# Shaping a minibinder against a Ferroacidibacillus protein

The surface this binder covers, on a cytosolic protein from Ferroacidibacillus organovorans, spans a loop near the N-terminus, a pair of phenylalanines, some short strands and a helical face. The binder, 89 residues long, meets it with two strands, a long loop and two helices.

Target sequence: MIEEDVMYDEQETTETRFIGILGQVGRYDLAITKSTHFFGKSLVTNLTNGRSGVLDREDCENVELLMHVFHVNVEEASELSAILPDCV

Starting binder: MSEKEKAEKYAKIIIERLKKNGFILIKSGNSLHIFSPSGEPFPFIAPSEELLEKVAKKAVKFLEKNIDKLSDENLVFLLQIILQYLKEN

Folding the sequences together gives this model.
């Protein structure tokens, strides 16, 4: 067995913000974590379906990107793009 | 070739292969967001800034020997590390 196949093994204490939002077109239950492993970005997880992305403010303003990350329609992504930039 | 030039070479090779195989690549700012052909996200992850250079150099050496043997999913993982290394250096 190869004992040297671990590329890195690091431990970090982080804070996670849990946000529940009832919007006009959707409901969003989010967990948002900053970490040195994300190089200034935030891991944003949709707790409803487990889909997640590592996003900064500029990413959160990109409606097309949010549609792919969270598997939501354009109306939901547009609503998230008004909220998420200030959370990441 | 310098380590940075090798890293750039393999990043380009991996990106071209992922595009050819139907991966969805979305550029946002100076970040590249990657999704499988079925739309599943590959959230970005890399080692800390302290270890990034060491791990990226190992990844490049590993690619030199093994790139044709690696799955696309493994290549996404290595690409993310290499791209972050290139941003920092």
């Amino acid at each position: 067995m190869i004992e040297e196949d671990v590329m890195y093994d690091e431990q970090e204490t982080t804070e996670t913000r849990f946000i529940g939002i009832l919007g006009q077109v959707g409901r969003y239950d989010l967990a948002i974590t900053k970490s040195t492993h994300f190089f200034g970005k935030s891991l944003v997880t949709n707790l409803t379906n487990g889909r997640s992305g590592v996003l900064d403010r500029e990413d959160c303003e990109n409606v097309e990107l949010l549609m792919h990350v969270f598997h939501v329609n354009v109306e939901e992504a547009s609503e998230l793009s008004a909220i998420l930039p200030d959370c990441v | 070739m310098s380590e940075k030039e090798k890293a750039e070479k393999y990043a380009k090779i991996i990106i071209e292969r992922l595009k050819k195989n139907g991966f969805i690549l979305i550029k946002s700012g100076n970040s590249l967001h990657i999704f499988s052909p079925s739309g599943e996200p590959f959230p970005f992850i890399a080692p800390s800034e302290e270890l990034l250079e060491k791990v990226a150099k190992k990844a490049v050496k590993f690619l030199e020997k093994n790139i044709d043997k690696l799955s696309d999913e493994n290549l996404v993982f290595l690409l993310q590390i290499i791209l972050q290394y290139l941003k920092e250096n």

All structures and binding effects here come from a model and are not experimental findings. Each mutant is built on the best design so far and compared with it, and substitutions always refer to the binder.

## 1. I24F/P47A/L52K

Problem: I24, P47 and L52 rest on target H68, Y8 and F39, respectively. What does replacing all three do?

Solution: Computed binding goes down. Each new residue keeps its partner, so the contacts alone do not explain the drop.

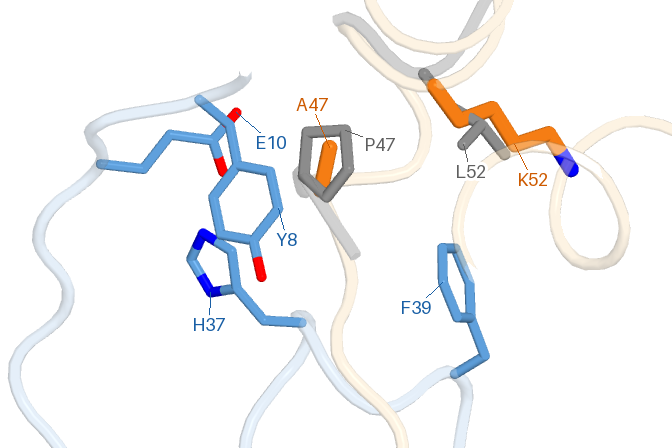
P47A and L52K near target Y8, E10, H37 and F39, with old side chains gray, new ones orange and target residues blue. In every panel, a dashed line is a polar contact in that particular model; a bond that most other predictions lack is treated as absent in the text.

## 2. I26N/F35H/A46N

Problem: Strand residues I26 and F35 cover target L65 and H68, with F35 also reaching V69. A46 grazes target Y8, H37 and F39. How do polar replacements fare?

Solution: They are predicted to be very harmful, and the model cannot place the binder reliably. Polar groups probably suit this largely hydrophobic helical face poorly.

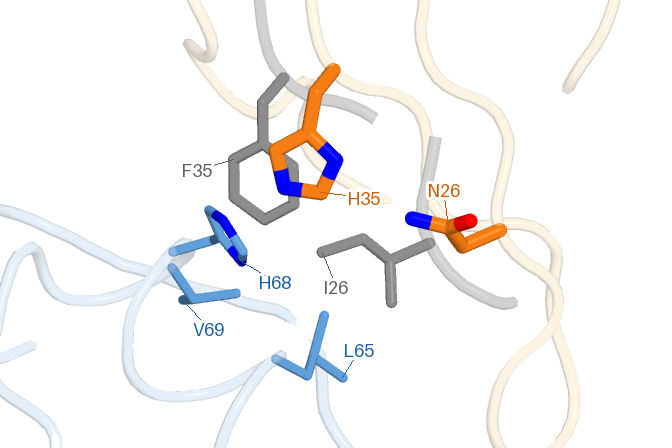
F35H and I26N beside target L65, H68 and V69.

## 3. I26A/E40R

Problem: I26 lies against target L65 and H68, and E40 forms a salt bridge with target R51. What follows from shortening one and reversing the other's charge?

Solution: The pair is predicted to weaken binding. A26 loses steady contact, I24 leaves target H68, and R40 only brushes target R51. Lost packing and facing positive charges could both contribute.

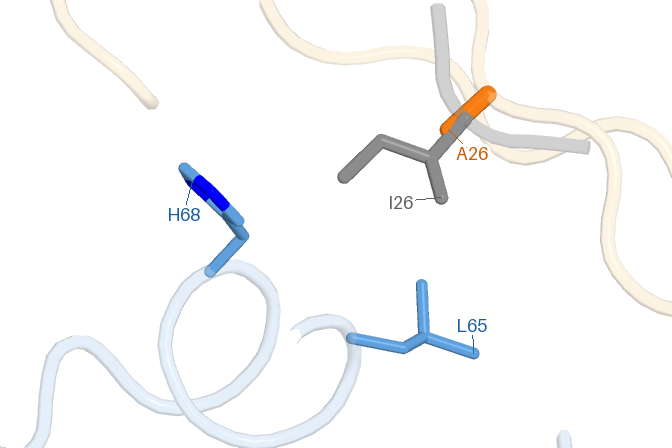
I26A with target L65 and H68.

## 4. P43R/F77A

Problem: P43 skims target S52, G53 and V54, while F77 sits on target M7 and Y8. What if the first grows and the second shrinks?

Solution: Computed binding hardly moves, so the starting design stays. R43 hydrogen-bonds to target S52, while A77 loses its contacts and G39 drops a backbone hydrogen bond to target R51. Gains and losses may cancel.

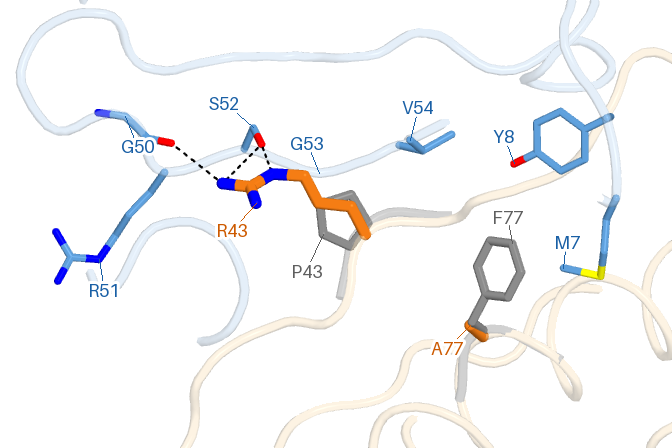
P43R and F77A with target M7, Y8 and G50 through V54.

## 5. K27Y/S48K

Problem: K27 has no lasting target contact, whereas S48 hydrogen-bonds to target E10 through both backbone and side chain. How do tyrosine and lysine compare?

Solution: This mutant is predicted to be harmful. Y27 merely grazes target N62, and K48 keeps the backbone bond but loses the side-chain one. Serine's short hydroxyl may fit this carboxylate better than a long, flexible lysine.

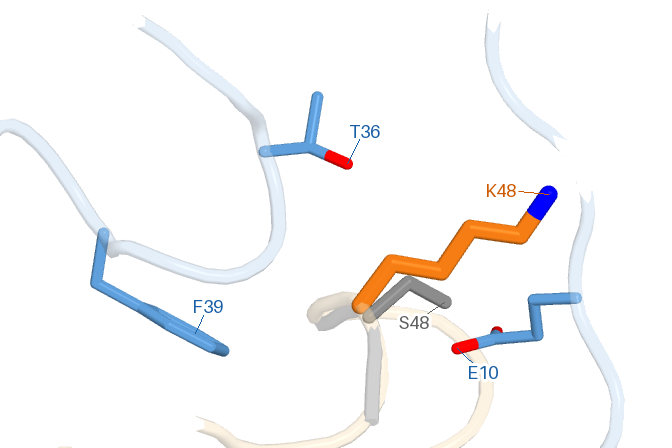
S48K near target E10, T36 and F39.

## 6. I26V/F35G/E40R

Problem: I26 and F35 share the target's helical face around L65, and E40 pairs with target R51. What do two smaller residues and a charge reversal bring?

Solution: Computed binding falls sharply, with no dependable binding pose. Glycine removes the aromatic ring and tends to destabilize strands, a plausible cause, though it is not tested alone.

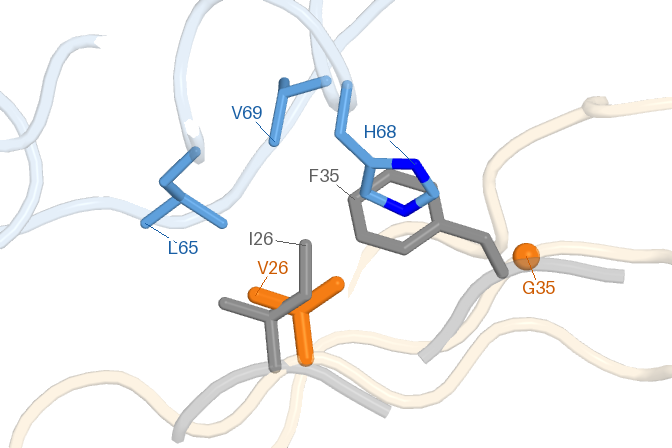
F35G and I26V beside target L65, H68 and V69.

## 7. S31H/F77L/Q84S

Problem: S31 hydrogen-bonds to target K41, F77 contacts target M7 and Y8, and Q84 touches target F39. How does this combination fare?

Solution: It is predicted to weaken binding. H31 keeps target K41 and adds a hydrogen bond to target D56, but L77 and S84 lose their partners. Reduced packing from the third helix may outweigh the gain.

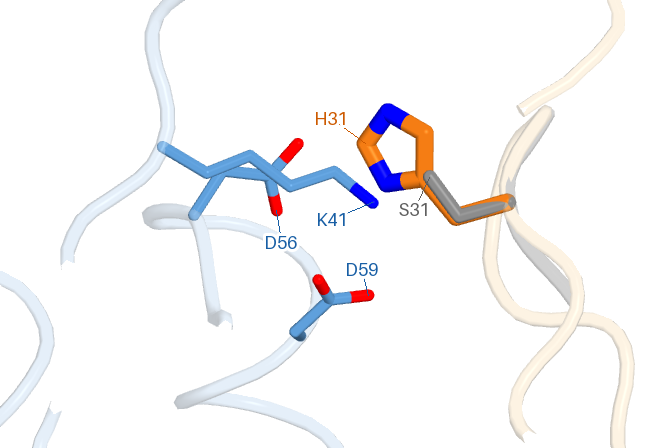
S31H with target K41, D56 and D59.

## 8. Q84M/E88A

Problem: Q84 leans on target F39, which E88 just reaches. What do nonpolar side chains do here?

Solution: Computed binding drops. M84 still meets target F39 and A88 does not, a small difference that offers no clear explanation.

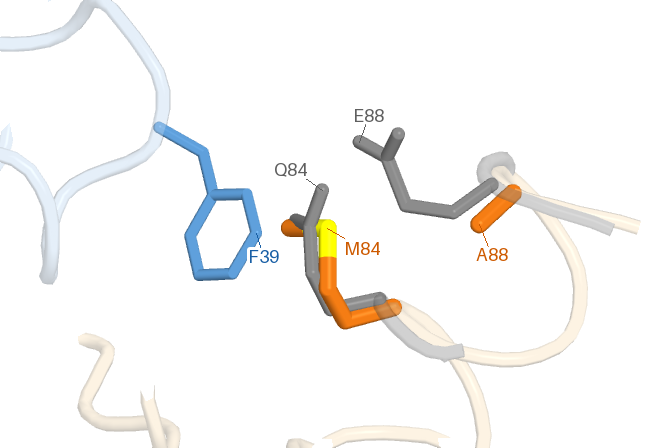
Q84M and E88A next to target F39.

## 9. P43M/F44A

Problem: P43 lightly touches the target strand at S52 through V54, and F44 nestles against target F38, F39 and V54. What if the bulk moves one position earlier?

Solution: The shift is predicted to be harmful. M43 lies along that strand and reaches target L43, while A44 keeps only faint contacts. Either the missing ring or the loss of proline's rigidity could be responsible.

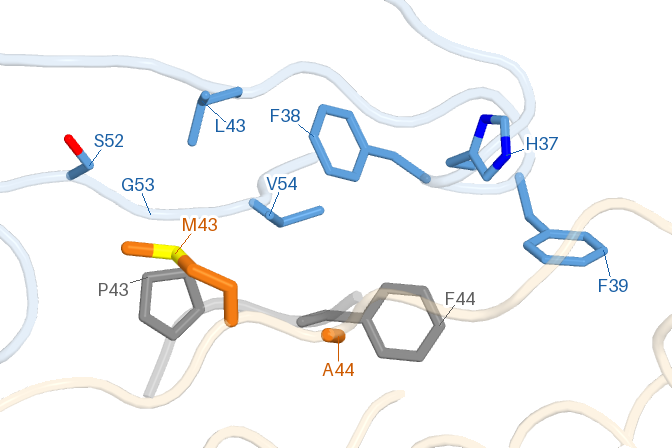
P43M and F44A among target H37, F38, F39, L43 and S52 through V54.

## 10. L52M/F77Y

Problem: L52 contacts target F39, and F77 contacts target M7 and Y8. Do two conservative substitutions matter?

Solution: Together they are predicted to weaken binding. M52 stays on target F39, but Y77 only grazes its partners. Since removing this ring in mutant 4 came with no net cost, lost contact is an incomplete explanation.

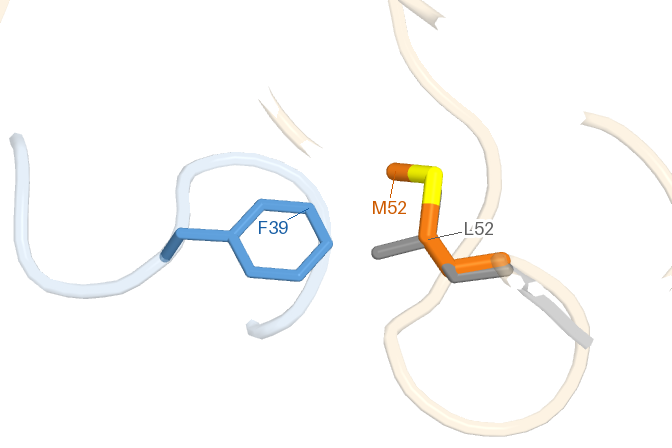
L52M against target F39.

## 11. F44A/F62K

Problem: F44 rests on target F38, F39 and V54, while F62 makes no steady target contact. What happens when both rings go?

Solution: Computed binding goes up, making this the best design so far. A44 touches little, but K62 reaches target M7. Nearby K58 gains a salt bridge to target D5, a hydrogen bond to the target V6 backbone and contact with M7. Positive charge plausibly suits this acidic segment, and the ring at 44 appears dispensable here.

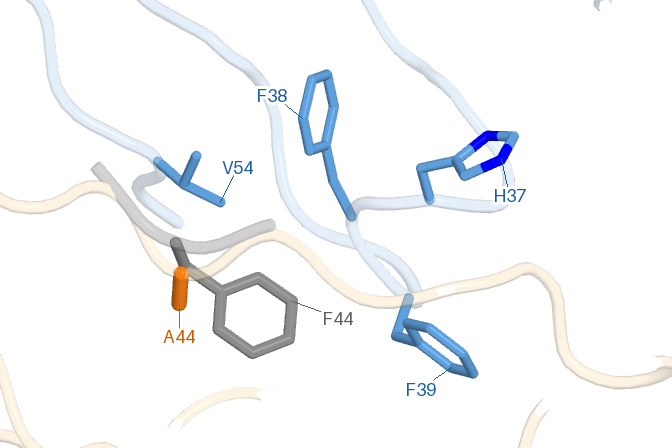
F44A near target H37, F38, F39 and V54.

## 12. H33Y/A44P

Problem: H33 hydrogen-bonds to target D59 and touches target L65, while A44 skims target H37, F38 and V54. What do a larger ring and a stiffer loop do?

Solution: They are predicted to weaken binding greatly. Y33 adds contacts with target K41, V54 and L55, but P41 leaves target R51 and F77 leaves target Y8. Proline may force an awkward loop shape.

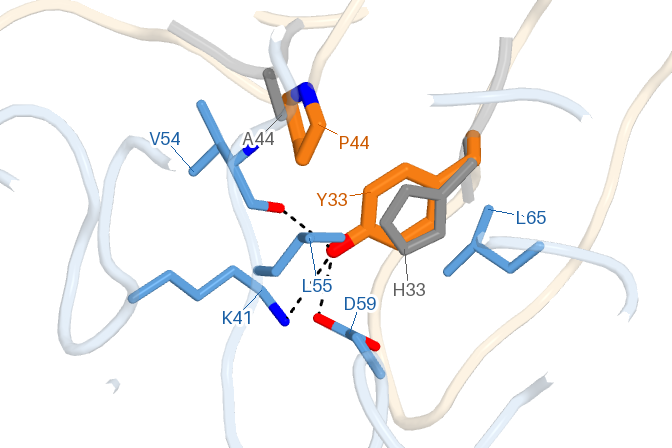
H33Y and A44P with target K41, V54, L55, D59 and L65.

## 13. S28H/A59L

Problem: S28 hydrogen-bonds to target D59, and binder A59 just brushes target M7. How does enlarging both play out?

Solution: Computed binding plunges. H28 adds target E58 and N62, and L59 presses on target M7, but binder K58 loses its hold on target D5, V6 and M7. The extra bulk may crowd the interface.

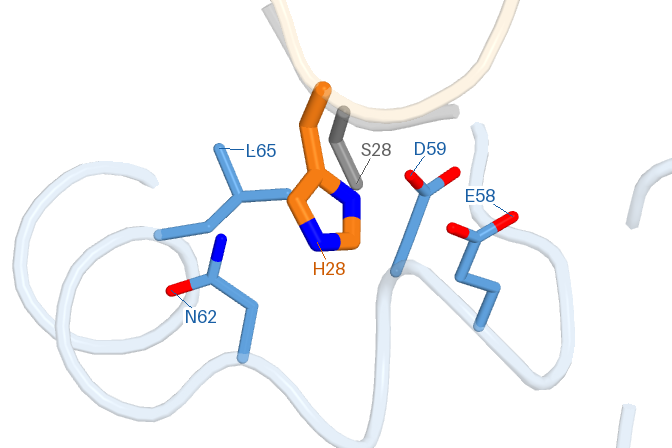
S28H among target E58, D59, N62 and L65.

## 14. E49Q/K58Q

Problem: E49 grazes target F39, and K58 engages target D5, V6 and M7. What does neutralizing both do?

Solution: The change is predicted to be harmless but no improvement, and is not kept. Q58 loses the salt bridge and hydrogen bond, while Q49 settles on target F39 and L78 regains target M7, perhaps compensating. Losing the K58 contacts thus seems insufficient to explain mutant 13.

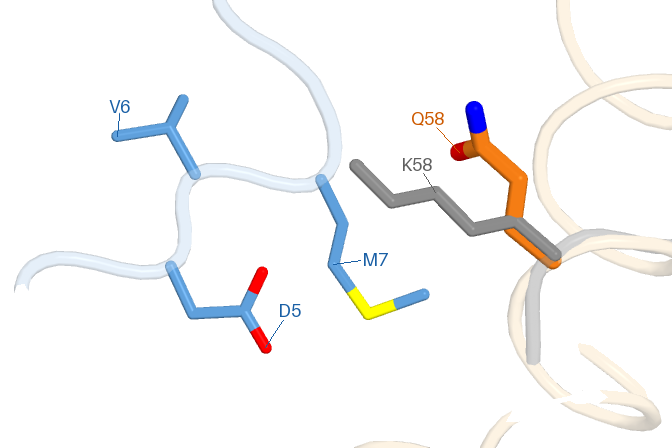
K58Q beside target D5, V6 and M7.

## 15. I45A/E49K

Problem: I45 now lies on target F38, and E49 skims target F39. What comes of trimming one and making the other positive?

Solution: The pair is predicted to be helpful and is carried forward. A45 keeps its partner, K49 lies against target F39, and P43 gains target G53. Lysine's hydrocarbon stem can cover an aromatic ring, and its charge may suit this acidic target, though alanine could contribute too.

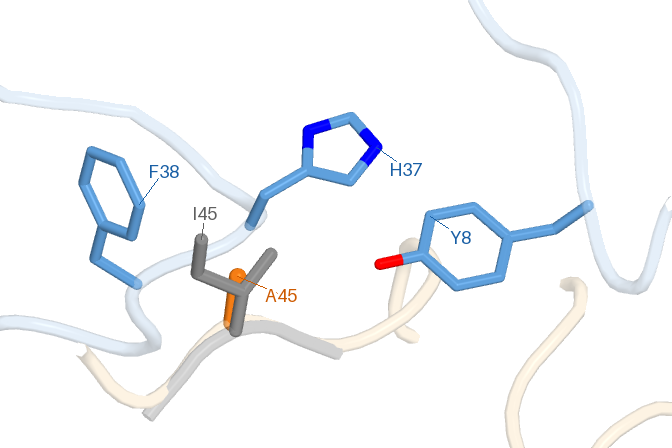
I45A near target Y8, H37 and F38.

## 16. I24L/H33Y/L51K

Problem: I24 touches target H68, H33 contacts target D59 and L65, and L51 rests on target E10. What is the effect of changing all three?

Solution: The mutant is predicted to strengthen binding and is kept. L24 and K51 retain their partners. Y33 hydrogen-bonds to target K41, D59 and the V54 backbone, and lies against target L55 and L65. The loop gives up some contacts with target R51 and G53 but gains backbone hydrogen bonds to target Y8, H37 and H71. Tyrosine's reach and a lysine beside a glutamate may both help, and A44P now looks the likelier liability in mutant 12.

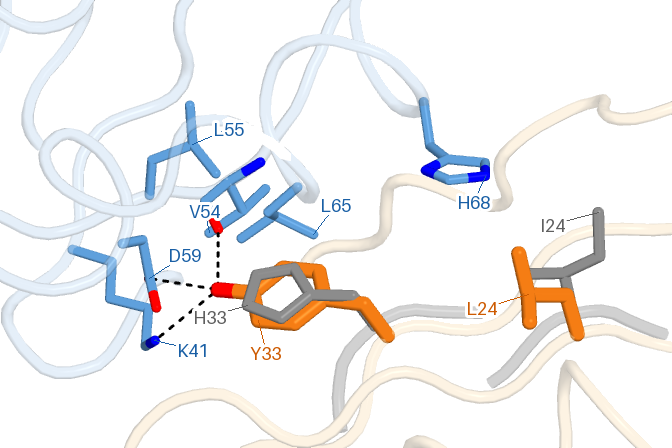
H33Y and I24L with target K41, V54, L55, D59, L65 and H68.

## What this target wants

Mutant 16 is the best overall, carrying I24L/H33Y/F44A/I45A/E49K/L51K/F62K. Its interface is modelled with confidence, and its predicted binding is far better than the starting design's.

Final binder: MSEKEKAEKYAKIIIERLKKNGFLLIKSGNSLYIFSPSGEPFPAAAPSKEKLEKVAKKAVKKLEKNIDKLSDENLVFLLQIILQYLKEN

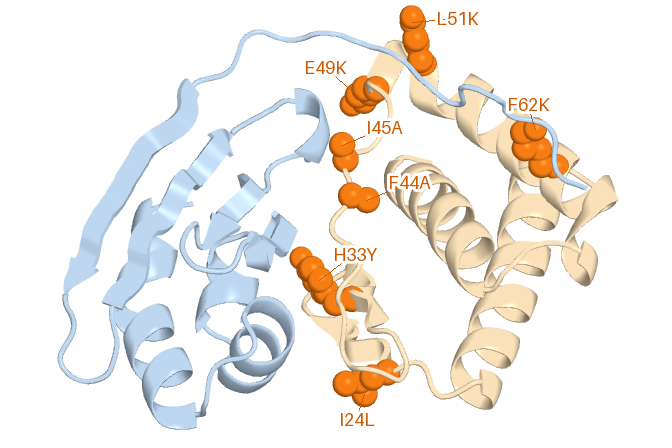
The final complex, with the target pale blue, the binder pale orange and side chains that differ from the start as orange spheres.

Substitutions were always made in groups, so individual roles remain inferences. The predictions favor hydrophobic strand residues, especially I26 and F35, over target L65, H68 and V69. Beside them, they favor small S28 and S31 and the longer Y33 for hydrogen bonds to target D59 and K41.

In the loop, the favored design has E40 opposite target R51, alanines at 44 through 46, and S48 bonding to target E10. Along the following helix, it places lysines at 49, 51, 58 and 62, by target F39, E10 and D5, while L52 and V55 cover target F39, M7 and Y8.

The predictions argue most strongly against combinations that make 26 and 35 polar or smaller, put proline at 44, or enlarge 28 and 59. Extra contacts alone do not guarantee better computed binding.